Q: A lone tryptophan sits in a site made mostly of strands on the protein ApaG, the target of a helical minibinder of 85 residues.

The target sequence: MYRALTRDIEVVVEPFYLEEQSDPEDDRYVWGYRIVISNNSGVAVRLVNRYWNITDQNGQVDEVTGPGVVGEQPRLSPGDTYEYSSGCPLDTPSGLMFGHYQMETDEGELFDVDIPAFSLDSPGLLRVLN

The starting binder: HKTQFERDFDFMYEIVGNMLLPAAEEYLGEFSPEEQKKIAEAKAEAEKVAAAFDAIPSSDVATKREYQEKLYKVFLVLYKINPFN

Folding the sequences together gives this model.
Amino acid sequence: MYRALTRDIEVVVEPFYLEEQSDPEDDRYVWGYRIVISNNSGVAVRLVNRYWNITDQNGQVDEVTGPGVVGEQPRLSPGDTYEYSSGCPLDTPSGLMFGHYQMETDEGELFDVDIPAFSLDSPGLLRVLN
Amino acid sequence: HKTQFERDFDFMYEIVGNMLLPAAEEYLGEFSPEEQKKIAEAKAEAEKVAAAFDAIPSSDVATKREYQEKLYKVFLVLYKINPFN
Repeated sequence: MYRALTRDIEVVVEPFYLEEQSDPEDDRYVWGYRIVISNNSGVAVRLVNRYWNITDQNGQVDEVTGPGVVGEQPRLSPGDTYEYSSGCPLDTPSGLMFGHYQMETDEGELFDVDIPAFSLDSPGLLRVLN
Repeated sequence: HKTQFERDFDFMYEIVGNMLLPAAEEYLGEFSPEEQKKIAEAKAEAEKVAAAFDAIPSSDVATKREYQEKLYKVFLVLYKINPFN
């Protein structure tokens, strides 16, 4: 489990290797991840944009930006929690993800909330590293 | 209670059905007619596959695996059209 805290907004990421969706013989490696965003601050925020950096084992970088997450721009009042899940397919048995969410206060202030960097690891890679 | 295989299917369906499909539908007008058709077909296939998967006994691993592959193909179609919605 990976955590980051920005201005009392907590982002927790739990990645999962999906063994049954993966096929290493065909260079097919699939992870899911669950994200929980908790607004522990005293101000309401809306998640307006996301940024992701996805780097595979060979250093190939894909960058993703776009409005919201999974088709929503959730507004989190103080004390609210928002949870969503998504997936990441790679051609390599490992990789790295990190990014941020751009938040907006009711008064129009924009700021970035960190997504903790987390590794994408598969069982075959872990055996090799031993 | 649930097997790891069933948990992996449920998680992929959560991604496809609750995340990628709604996101694609939110921005549907930005896709080509061919992509819009693929999104509609992916939605129909995901719903059919999930219903069938729940009806298959846990002991019938081979049939459940066939349906998991169908769901993965749906995921891949949606991901290639619009990754990380």

What kind of evidence is there for comparing candidates?

A: Every structure and every effect on binding is a computer prediction, with nothing measured. Each candidate mutates the binder and is compared with the baseline, the best design so far.

Q: The starting binder has no reliable placement on ApaG, so its contacts are unknown. True or false: Y72F/P83L, in helix 3 and a loop, weakens binding.

A: False; predicted binding barely shifts, and the baseline stays. The placement remains uncertain, so this says little about either position.

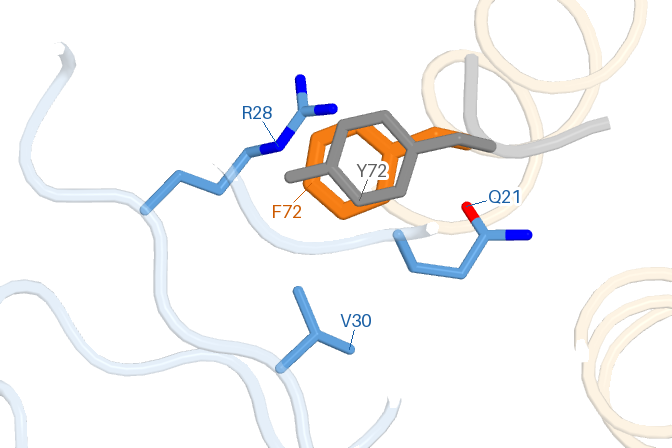
Y72F is shown near target Q21, R28 and V30, with the old side chain gray, the new one orange and target residues blue. Each close-up shows one of several predicted models, with close polar atoms joined by dashes; the text follows the consensus of the predictions, so the two can differ.

Q: Is binding gained or reduced with I15H, in helix 1?

A: Reduced, in the prediction. Histidine is more polar than isoleucine, but there are no dependable contacts to explain the loss.

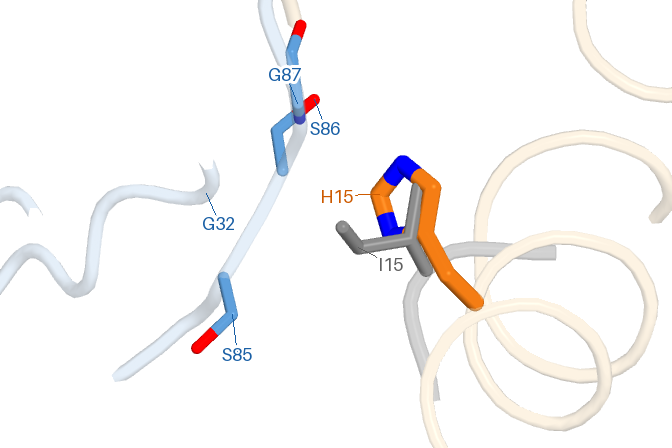
I15H is shown with target G32, S85, S86 and G87.

Q: How would you describe the impact of D8T, also in helix 1?

A: Negative, most likely. Threonine removes a charge and suits helices poorly; with the pose unresolved, either might explain the predicted drop.

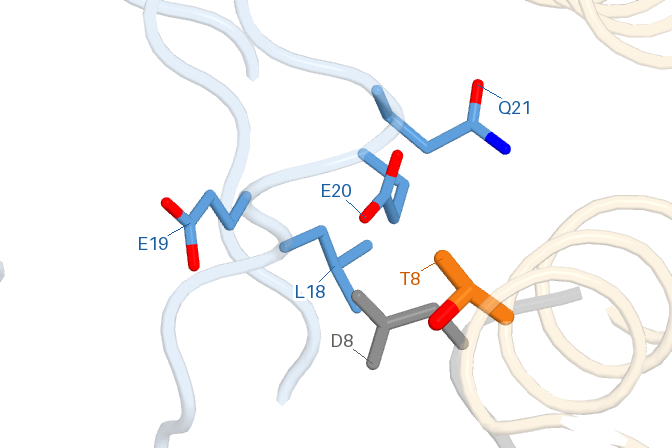
D8T is shown with target L18, E19, E20 and Q21.

Q: True or false: F75Y, in helix 3, makes a weaker binder.

A: True, it is predicted to be weaker. The ring gains only a hydroxyl, and without a settled pose the cause is unclear.

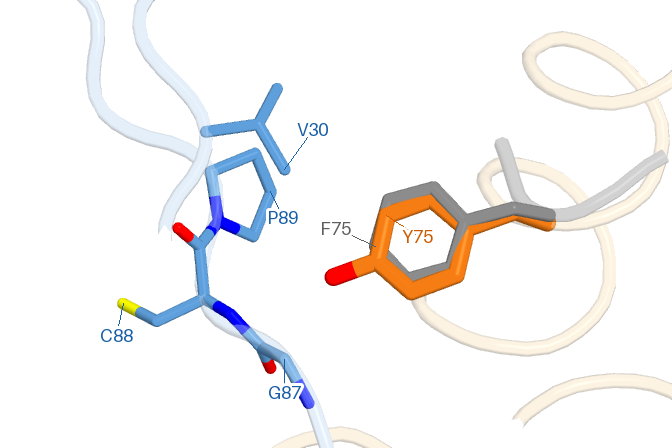
F75Y is shown with target V30, G87, C88 and P89.

Q: Is binding gained or reduced with R65L/F84R, in helix 3 and the terminal loop?

A: Computed binding is reduced. The placement is still doubtful, and the two mutations cannot be judged separately.

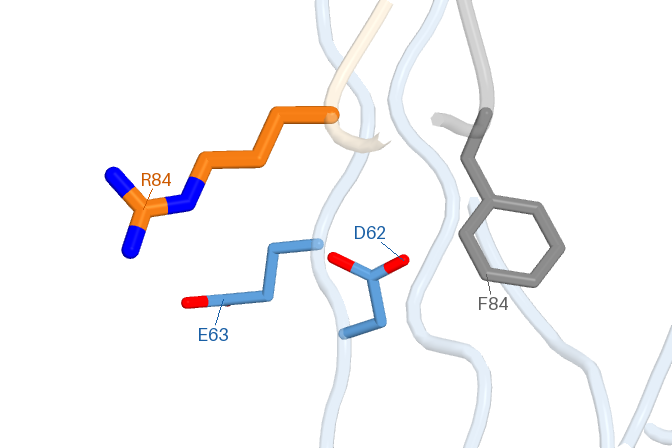
F84R is shown near target D62 and E63, with the old binder laid onto the new pose.

Q: What impact does F5L, early in helix 1, have?

A: Positive, by prediction, and it becomes the baseline. The binder now has a credible pose, with its L5 against target E20. The smaller leucine may fit beside that short target helix more easily than a ring.

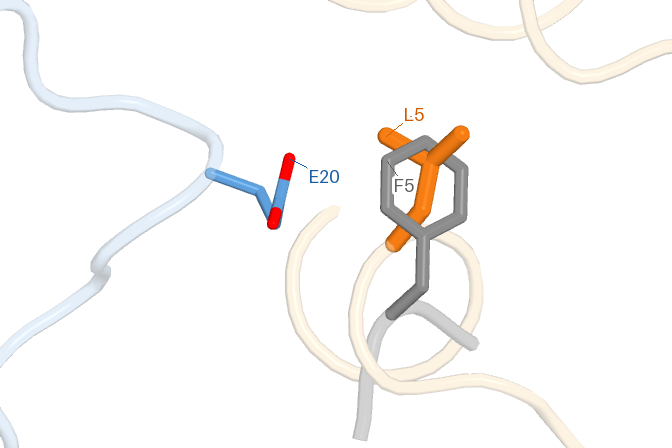
F5L is shown with target E20.

Q: Binder A23, in helix 1, rests against target V70. True or false: A23V weakens binding.

A: True, in the model. Valine still meets target V70, but binder M19 shifts from target Y84 to S86, binder F75 loses target G87, and binder F84 reaches target P67. The added bulk may nudge the whole interface.

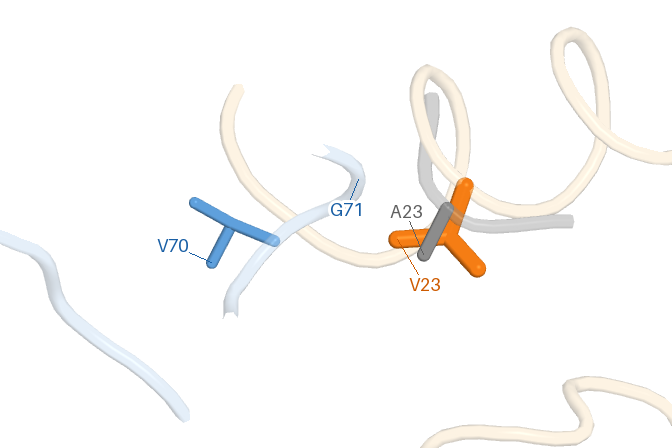
A23V is shown with target V70 and G71.

Q: Binder D8 touches target L18 and E20 and hydrogen-bonds to the backbone of E19 and E20. Binder Q68, in helix 3, touches target E20 and Q21 and also bonds to the E20 backbone. Is binding gained or reduced with D8L/Q68Y?

A: Greatly reduced, in the prediction, and the pose becomes unreliable. Leucine cannot make aspartate's hydrogen bonds and tyrosine may crowd the site, though either could be responsible.

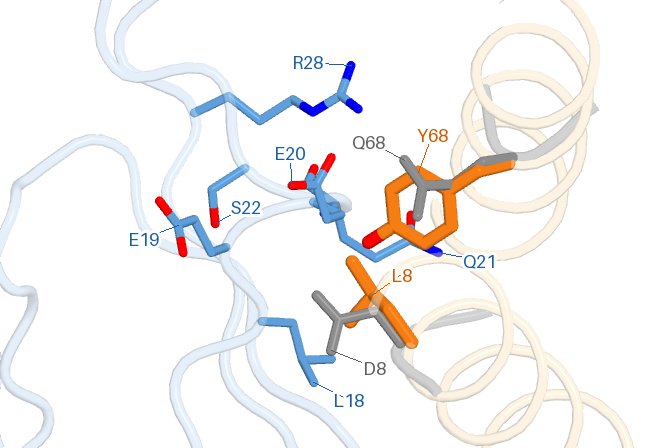
D8L/Q68Y is laid onto the earlier design's pose, near target L18 through S22 and R28.

Q: How would you describe the impact of D8N alone, at that same backbone contact?

A: Strongly negative, most likely, with no dependable pose predicted. Asparagine is similar in size but neutral, which suggests that the target's backbone NH groups favor a carboxylate and its two accepting oxygens.

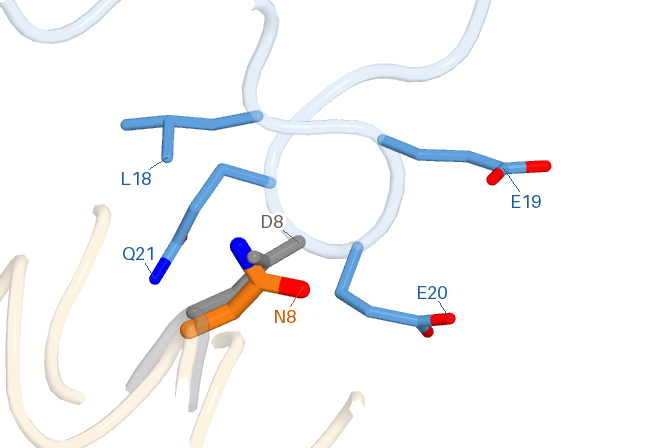
D8N is shown with target L18, E19, E20 and Q21.

Q: Binder Y72 lies against target R28 and V30. True or false: Y72D weakens binding.

A: True, predicted binding falls sharply and the placement turns uncertain. Aspartate might seem a partner for arginine, but this spot probably needs a broad ring covering the valine and the arginine's carbon chain.

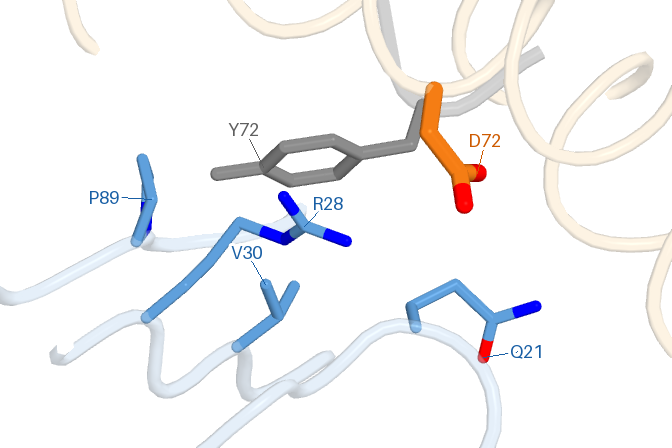
Y72D is shown with target Q21, R28, V30 and P89.

Q: Binder F11, in helix 1, contacts target F16, L18, G32, Y33 and S85. Is binding gained or reduced with F11L?

A: Neither; it is predicted to be about the same, so F11 stays. Leucine keeps only target F16 and L18, suggesting that this hydrophobic pair supplies most of the position's value.

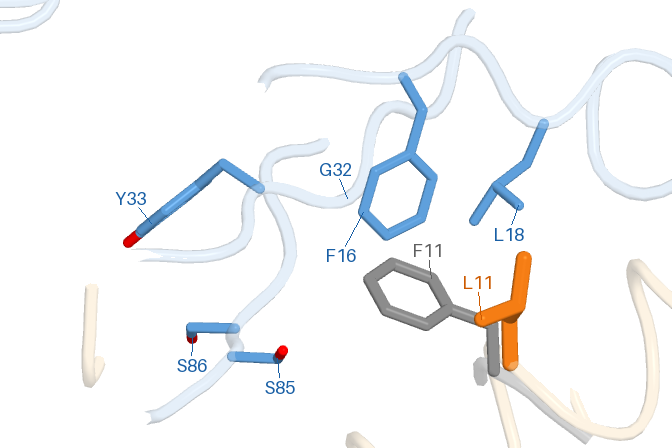
F11L is shown with target F16, L18, G32, Y33, S85 and S86.

Q: Binder L76, in helix 3, meets target P89, while binder F84 only grazes target R50 and S86. What is the impact of L76M/F84Q?

A: Strongly positive, as modelled, and both mutations enter the baseline. The new side chains have much the same contacts, but binder E26 now reaches target G71, and binder N85 reaches target M97. The binder may settle differently, though the local contacts don't explain the gain and neither mutation can take sole credit.

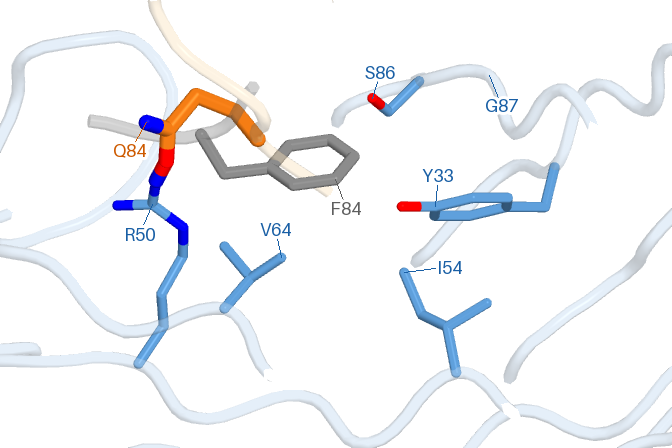
F84Q is shown with target Y33, R50, I54, V64, S86 and G87.

Q: In this baseline, binder F11 touches target F16, L18, G32 and S85. True or false: F11Y weakens binding.

A: False; computed binding hardly moves, and the baseline holds. Tyrosine keeps those contacts and hydrogen-bonds to the backbone of target Y33 and S86. Binder I15 gains target S85, while binder E26 loses target G71. The new bonds may only repay the cost of stripping water from the hydroxyl.

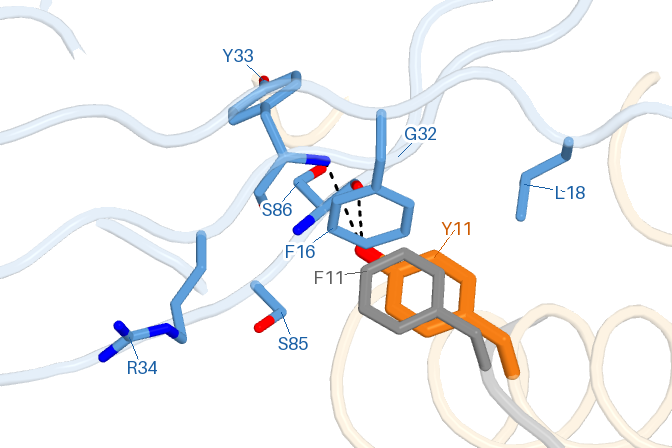
F11Y is shown with target F16, L18, Y33 and S86 among its neighbors.

Q: Binder E69, in helix 3, forms a salt bridge with target R28. Is binding gained or reduced with F11Y/E69G?

A: Predicted binding is greatly reduced, and no trustworthy pose remains. Since F11Y alone changes little, suspicion falls on E69G. Glycine has no side chain to offer target R28 and may loosen the helix.

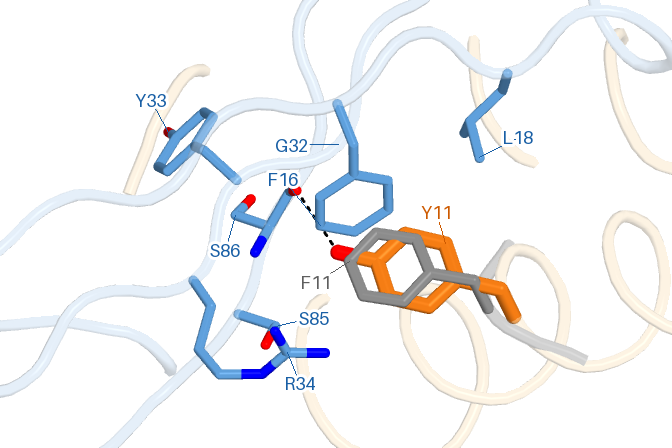
The F11Y mutation of this pair is shown with target residues including F16, L18, G32 and S85.

Q: Binder M19, in helix 1, leans on target V70. How would you describe the impact of M19N?

A: Strongly positive, by prediction, and it joins the baseline. Asparagine keeps the V70 contact and adds a hydrogen bond to the backbone of target S85. A short amide probably suits this exposed stretch of strand better than a long nonpolar chain.

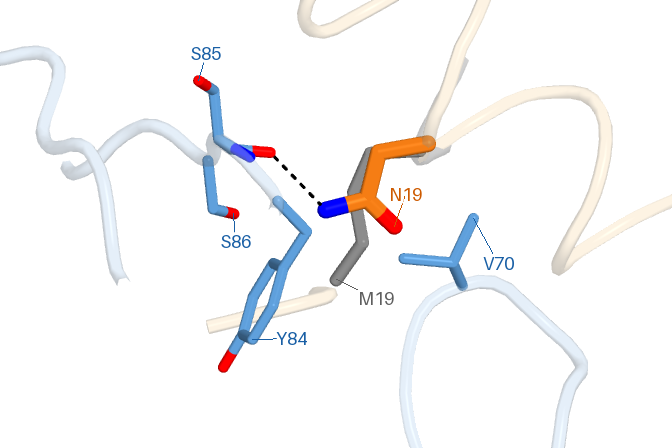
M19N is shown with target V70, Y84, S85 and S86.

Q: Binder E69 still pairs with target R28. True or false: E69Q weakens binding.

A: False; expected binding is about level, so E69 stays. A hydrogen bond to R28 replaces the salt bridge, and the backbone of binder N85 trades its bond to target R50 for bonds to target Y33 and Y84. A neutral polar partner for R28 appears sufficient.

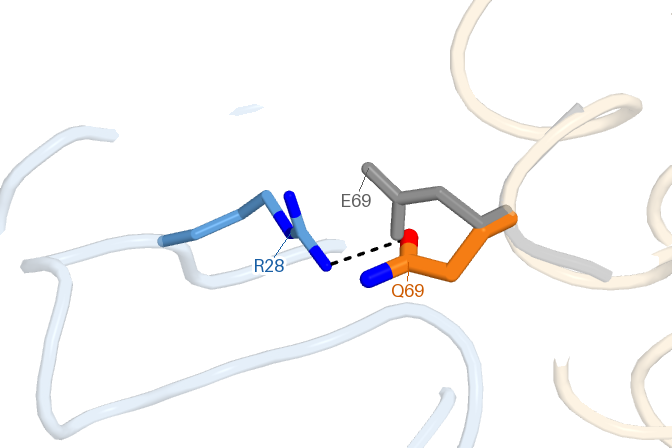
E69Q is shown with target R28.

Q: Which candidate ranks highest overall?

A: The one carrying F5L/M19N/L76M/F84Q, which is predicted to bind far better than the start and has a confidently modelled interface.

Its sequence: HKTQLERDFDFMYEIVGNNLLPAAEEYLGEFSPEEQKKIAEAKAEAEKVAAAFDAIPSSDVATKREYQEKLYKVFMVLYKINPQN

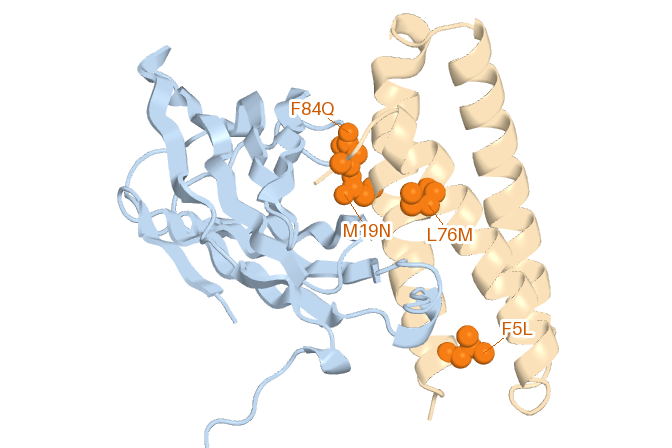
The whole final complex shows the target in pale blue and the binder in pale orange, with side chains that differ from the start as orange spheres.

Q: What does ApaG want from a binder?

A: The predictions favor short polar side chains that bond to its backbone: binder D8 at target E19 and E20, and binder N19 at target S85. Elsewhere on helix 1, they favor leucine over phenylalanine at 5, a hydrophobic residue at 11 covering target F16 and L18, and a small alanine at 23 beside target V70.

On helix 3, they favor a ring at 72 over target R28 and V30, and glutamate or glutamine at 69 to engage R28. Binder F75, M76 and Y79 gather around target P89, while the binder's terminal N85 lies against target I54, M97 and the tryptophan, W52. Binder M76 and Q84 are supported only as a pair.

The predictions argue against replacing the binder's aspartate at 8, even with asparagine, and against histidine at 15, valine at 23, aspartate at 72, tyrosine at 75 and, probably, glycine at 69.